User: The target is a polyhydroxyalkanoic acid system protein from Planctomycetota: MAPLEVRIPHSLETDEIRRRLDQAVTVAREQYASQSGPIAAEWKGDEMHVTVSPMGMKVQASVTVQPKEVLVSVKLPLAATFFSGTIKQNIQEKLTGLLDPAGAKGLS

The starting design is a 68-residue minibinder: MSRRERRRYRRLFADIFSVILTAAEKGQYAEVVRLAREGASPEEIRRAERQLAEFRRNKREFLRRLLD

Predicted structure:
């Protein structure tokens, strides 16, 4: 299954983005330490590989910091592949300021 | 670094983590649907629904704290 890819444009400094992202992950890891879905993250060069495991279902993502955009690539679990188009659309609507109706559609 | 610039970084991170956590949330929802389709017990389904609700709350709180 091809991953879900989202490109988030920016005009910020890439080294500062990486530094702050590492800090944000540290906070996320601490917040979820005692919950059923811990966040694990590690850097491989310019790519941060993130794993979230809600209900034992592994969701793998990579965050690649580029000069004018951040590429977020998410590998969906098999059960979610039938919803991949809807998932991408809902995320893109949220990024453009539109409200996500996922709760009403039962997708949430 | 200016206040406006700090807000731009925080917004970028909220967007990044929103992508990841929303995908994870939708994956959990797909699992609830699968359990219902495969005839899991009502107790199993309610447990999965509670876990999804908890994940949504934690996602919302995390994103709120990140923007603070």
């Amino acid at each position: 299954m091809a991953p879900l890819e989202v490109r988030i444009p920016h005009s910020l400094e890439t080294d500062e983005i990486r530094r702050r992202l590492d800090q944000a992950v540290t906070v996320a890891r601490e917040q979820y330490a005692s919950q059923s879905g811990p966040i694990a993250a590690e850097w491989k060069g310019d790519e941060m590989h993130v794993t979230v495991s809600p209900m034992g279902m592994k969701v793998q993502a990579s965050v690649t910091v580029q000069p004018k955009e951040v590429l977020v690539s998410v590998k969906l679990p098999l059960a979610a592949t039938f919803f991949s188009g809807t998932i991408k659309q809902n995320i893109q609507e949220k990024l453009t300021g539109l409200l996500d109706p996922a709760g009403a559609k039962g997708l949430s | 670094m200016s206040r406006r610039e700090r807000r731009r970084y925080r917004r970028l991170f909220a967007d990044i983590f929103s992508v990841i956590l929303t995908a994870a949330e939708k994956g959990q929802y797909a699992e609830v649907v699968r359990l219902a389709r495969e005839g899991a017990s009502p107790e199993e389904i309610r447990r999965a629904e509670r876990q999804l609700a908890e994940f949504r709350r934690n996602k919302r709180e995390f994103l709120r704290r990140l923007l603070d």

How does it sit?

Expert: Its first helix lays L12, F13, I16, F17, V19 and I20 against a hydrophobic surface formed by the target's strands and helices. Its second helix reaches target Y32, P54 and M55. All structures and binding effects here are computed predictions, not experimental findings.

User: What does the variant R8V+I16K do?

Expert: It is predicted to be very harmful, and no reliable pose emerges. Originally, R8 hydrogen-bonds to target S11, and I16 rests on target V63, V70 and V72. Burying a charge among valines is probably costly, though either substitution could contribute.

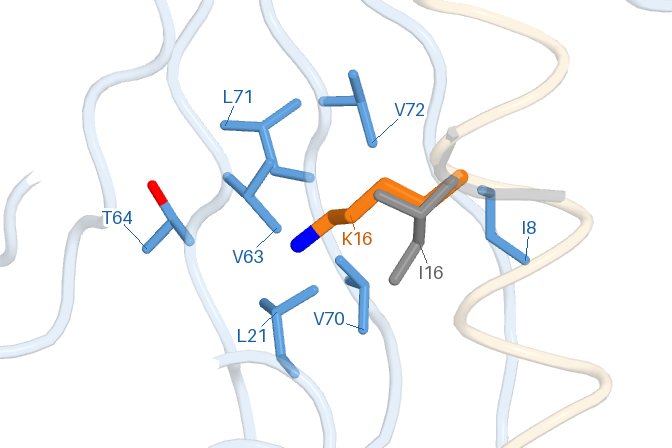
I16K overlaid on the earlier pose near target V63, V70 and V72, with the old side chain gray, the new orange and target residues blue. Each close-up shows one of several predicted models, with close polar atoms joined by dashes; the discussion ignores those that don't recur across predictions.

User: And K59R, in the second helix?

Expert: Expect a weaker binder. A backbone hydrogen bond to target Y32 disappears, and the arginine lies near target K94, another positive charge.

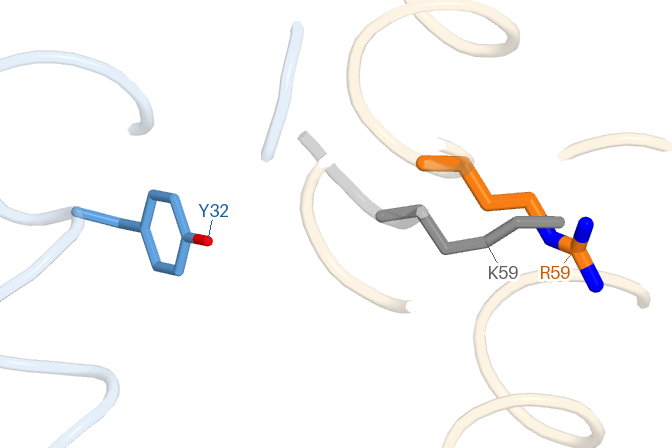
K59R beside target Y32.

User: How about Q28A?

Expert: This is predicted to be helpful and becomes the running best. Glutamine touches target P54, M55 and M57, while alanine keeps only P54. Binder E31 loses target M57, but binder L21 gains target V52, so the smaller side chain may let the helix settle better.

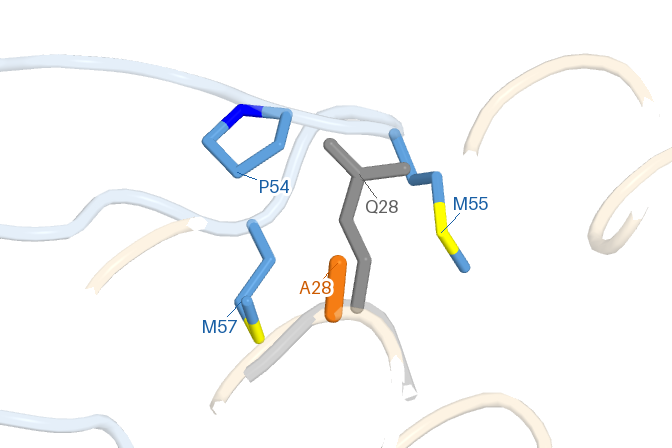
Q28A with target P54, M55 and M57.

User: What if A23S+F55I is added to that?

Expert: A much weaker binder is expected. The pose changes: position 23 leaves target V74 for A80, F83 and I87, and position 55 trades target V52 and P54 for M57. Either the added hydroxyl or the lost aromatic ring could disturb these nonpolar contacts.

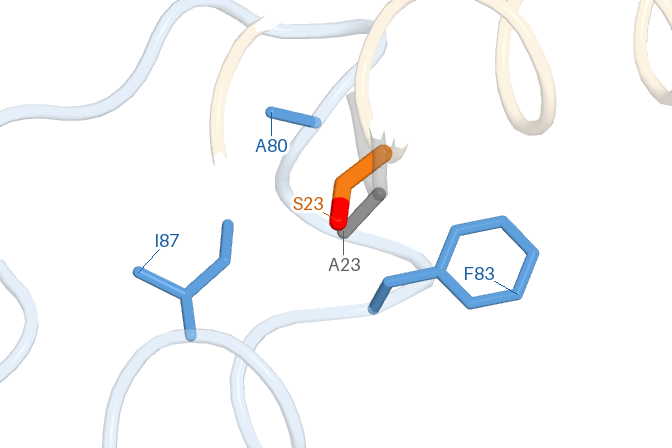
A23S with target A80, F83 and I87, the old binder overlaid on the new pose.

User: And R8S+R11T?

Expert: The pair is predicted to be harmful. R8 engages target S11 and L12, and R11 grazes target L98, but neither shorter replacement holds a contact. Binder M1 and Y9 also lose target E16, suggesting that this end loosens despite gains elsewhere.

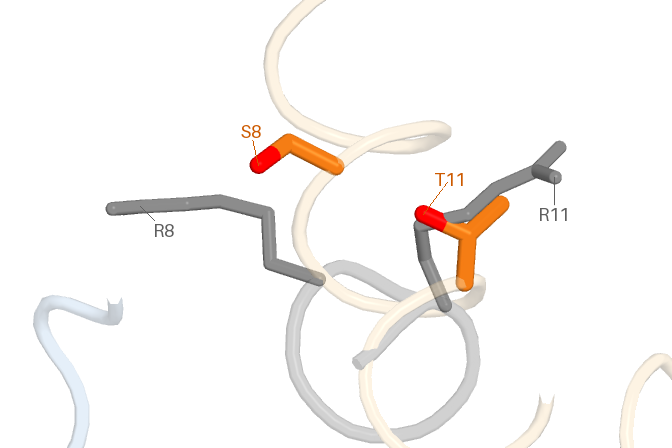
R8S+R11T, with no target residue close enough to draw.

User: How does K59R behave with Q28A in place?

Expert: Here it is predicted to be very harmful. The bond to target Y32 goes again, and binder I20, L21 and A24 lose contacts with target V50 or V52. Lysine also lies near target K94 in this design, so repulsion alone cannot explain the result.

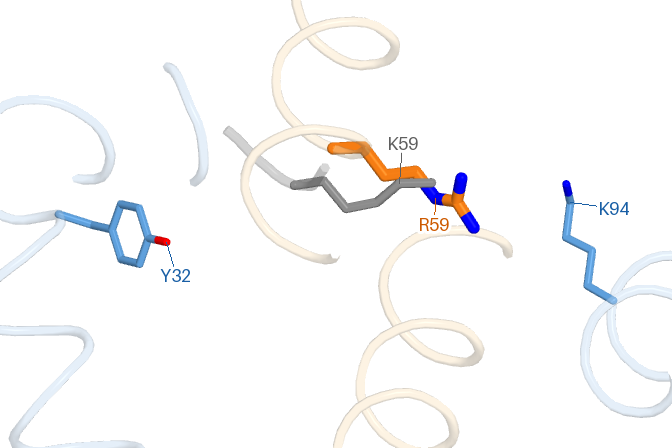
K59R with target Y32 and K94.

User: What about the uncharged K59Y?

Expert: It is expected to bind far more weakly. Tyrosine only brushes target M55, and binder V19 loses target L95. Removing the charge brings no rescue; the lost Y32 bond, shared with arginine, may matter more.

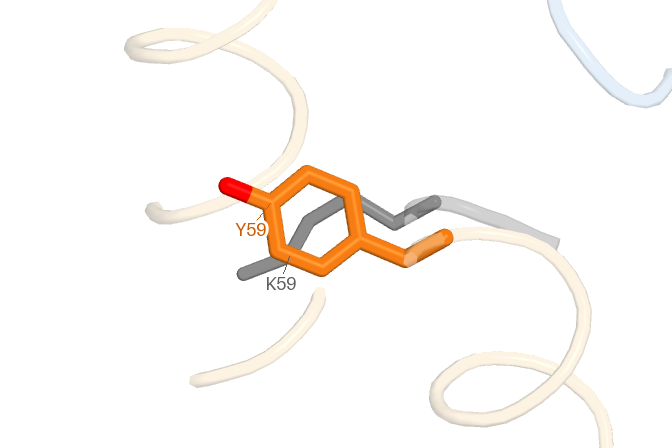
K59Y, with no target residue near enough to show.

User: What happens with F13E?

Expert: It is predicted to be harmless, with no real gain, so the running best stays. Phenylalanine lies against target I17, R20 and L21. Glutamate touches target R20 and A24 and forms a salt bridge with R20, which plausibly offsets the lost hydrophobic packing.

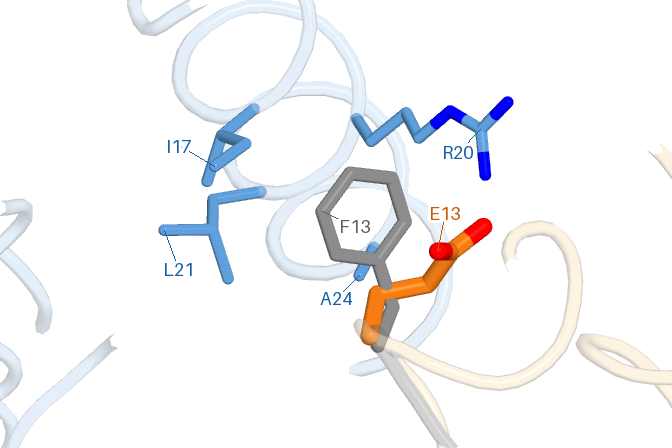
F13E among target I17, R20, L21 and A24.

User: And V19R?

Expert: That variant is expected to be a weaker binder. Valine nestles among target V6, V72, I91 and L95, whereas arginine meets target N90 in a different pose. The hydrophobic site probably cannot accommodate a long, charged side chain.

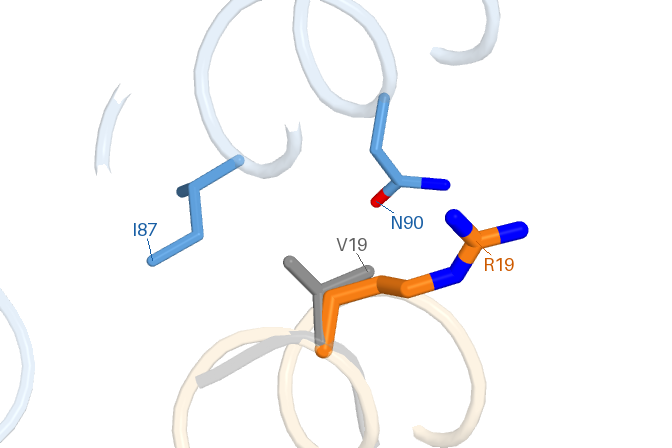
V19R near target I87 and N90, the old binder overlaid on the new pose.

User: How does A24G+N58D fare?

Expert: The prediction is that it is very harmful. A24 sits against target V52, P54 and V59, and N58 makes backbone hydrogen bonds to target Q31 and Y32. In the altered pose, glycine skims target M57, A79 and A80, and aspartate meets target M55. Glycine can destabilize a helix, but its effect is not isolated.

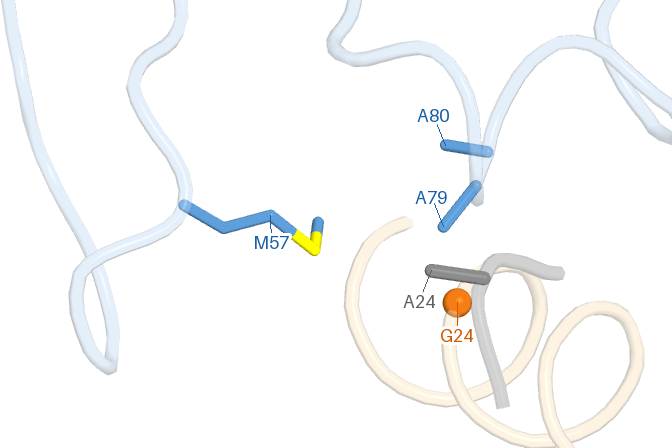
A24G near target M57, A79 and A80, the old binder overlaid on the new pose.

User: What about R65I?

Expert: Binding is expected to be much weaker. Arginine hydrogen-bonds to target Q31. Isoleucine, in a changed pose, bonds to Q31 through its backbone and touches target Q35. This polar edge may prefer a long side chain that can donate hydrogen bonds.

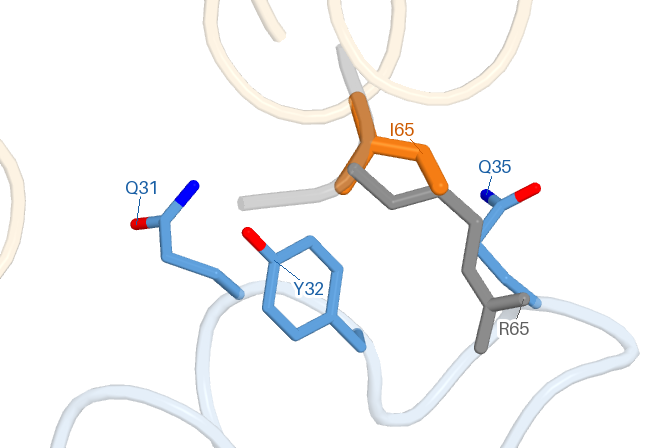
R65I with target Q31, Y32 and Q35, the old binder overlaid on the new pose.

User: And L12V+K59L?

Expert: Together they are predicted to be very harmful. Binder L12 fills a site lined by target I8, H10, L12, I17 and V70. The binder repositions, leaving valine at target K94 and L59 at target M55, without the Y32 bond. Valine may underfill the site, but other substitutions at 59 are damaging on their own.

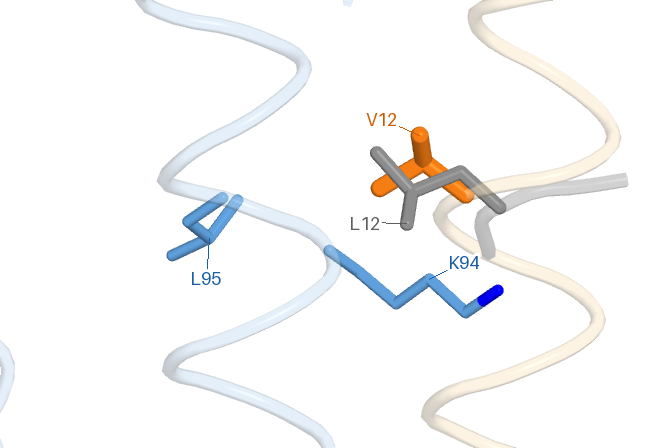
L12V near target K94 and L95, the old binder overlaid on the new pose.

User: What does E54R+F62Y do?

Expert: It is expected to make a far weaker binder. Position 54 has no lasting target contact either way. F62 lies against target V27, A28, Q31 and Y32, while tyrosine meets Y32, P54 and M55 in another pose. The hydroxyl may fit poorly, though the charge reversal could also matter.

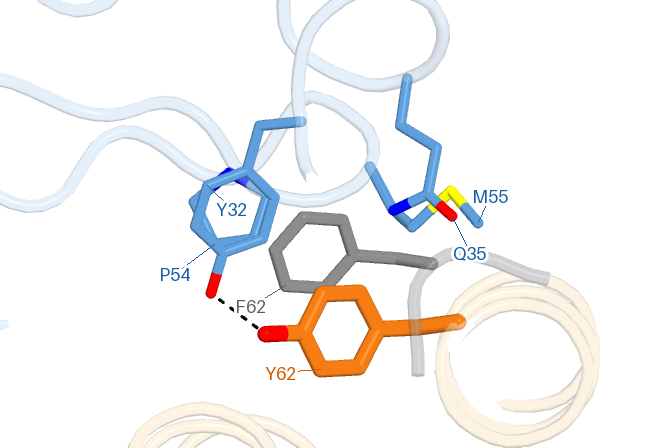
F62Y with target Y32, Q35, P54 and M55, the old binder overlaid on the new pose.

User: How about I16Q+A28I?

Expert: This combination is predicted to be very harmful. The pose shifts, with glutamine leaving the three target valines to hydrogen-bond to target N90, and position 28 losing target P54. Polarity at 16 and bulk at 28 are both plausible causes.

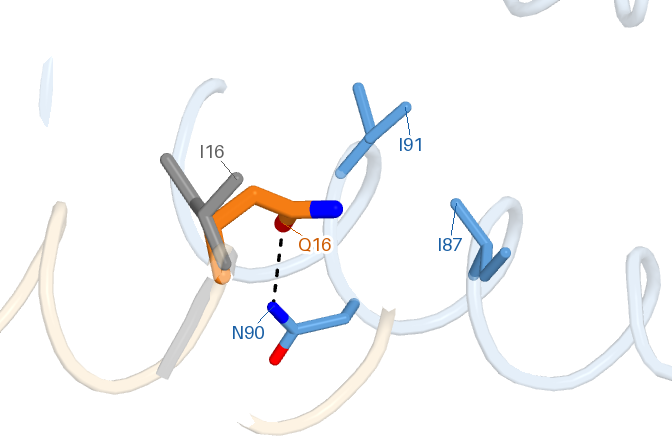
I16Q near target I87, N90 and I91, the old binder overlaid on the new pose.

User: And I16W alone?

Expert: Expect a much weaker binder. Tryptophan keeps target V63 and reaches L95, but loses V70 and V72 as the pose changes. Alongside the lysine and glutamine variants, this suggests the site needs a side chain that is both nonpolar and moderately sized.

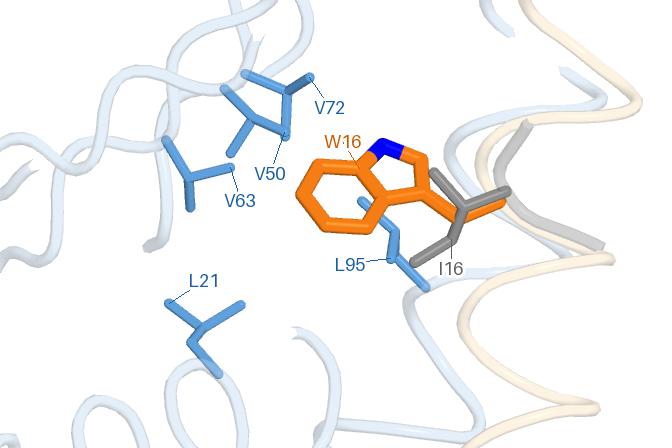
I16W among target L21, V50, V63, V72 and L95, the old binder overlaid on the new pose.

User: What about L12G+A24I?

Expert: It is predicted to be very harmful, with no dependable pose to inspect. Glycine removes the side chain that contacts target I8, I17 and V70, while isoleucine may crowd target V52, P54 and V59. Their effects cannot be separated.

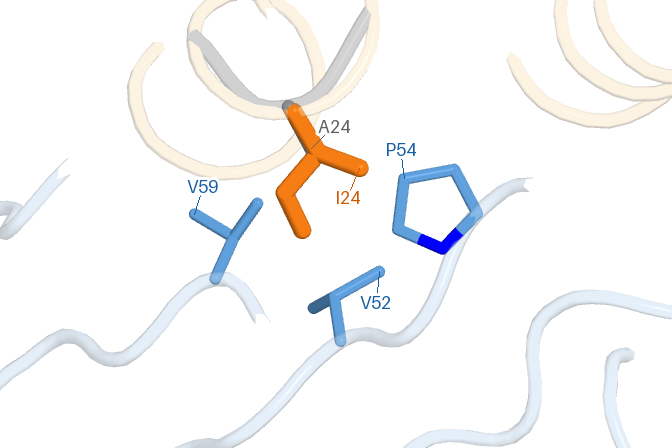
A24I overlaid on the earlier pose near target V52, P54 and V59.

User: And Y9L?

Expert: A weaker binder is expected. Tyrosine spans target L12, E16, I17 and R20 and hydrogen-bonds to the backbone of target E13. Leucine retains only L12 and R20, so both the ring's breadth and its hydroxyl probably count.

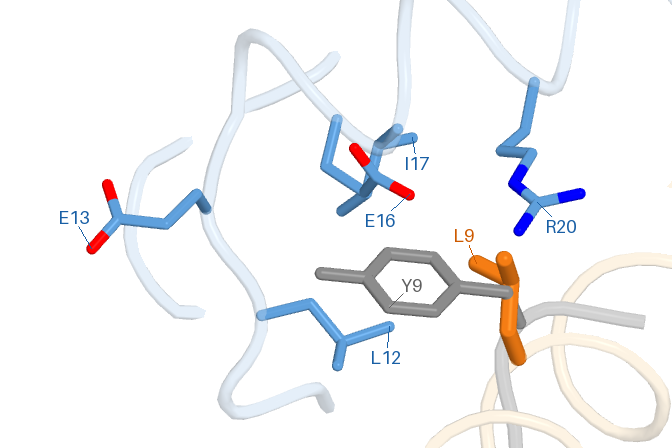
Y9L with target L12, E13, E16, I17 and R20.

User: What does G27V+N58Q do?

Expert: It is predicted to be helpful and becomes the running best. Glycine hardly reaches target M57 and A80, whereas valine packs against target M57, V59 and P77. Q58 keeps the backbone bond to target Y32, loses the one to Q31 and adds contact with P38. Filling a hydrophobic gap and extending that reach could each contribute.

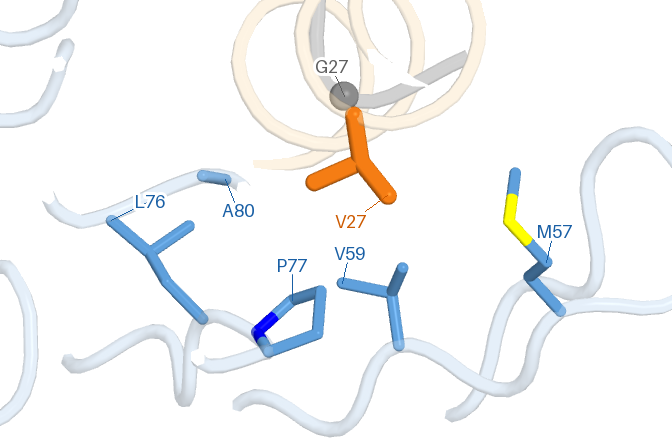
G27V with target M57, V59, L76, P77 and A80.

User: Which design is best overall, and what does this target want?

Expert: The best carries G27V+Q28A+N58Q and is expected to be a much stronger binder than the start, with a confidently modelled interface: MSRRERRRYRRLFADIFSVILTAAEKVAYAEVVRLAREGASPEEIRRAERQLAEFRRQKREFLRRLLD

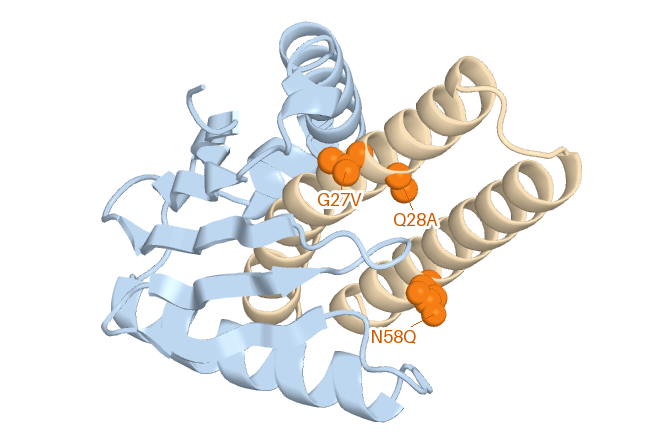
The final complex, with the target pale blue, the binder pale orange and side chains that differ from the start as orange spheres.

The predictions favor a first helix with medium-sized aliphatic residues at L12, I16, V19 and I20, facing the hydrophobic surface around target V70 and V72. They favor alanine at 23, 24 and 28 and valine at 27, although only 28 is changed in isolation. Near target R20, binder position 9 prefers tyrosine to leucine, while 13 accepts phenylalanine or glutamate. R8 supplies a hydrogen bond to target S11.

On the second helix, they favor aromatic F55 and F62 for packing, Q58 beside target Y32 and P38, and R65 by target Q31. K59 is worth keeping, though its contacts do not fully explain why. They disfavor charge or excess bulk at 16 and 19, and shortening L12. Every variant that shifts the binder into a different pose is predicted to bind more weakly.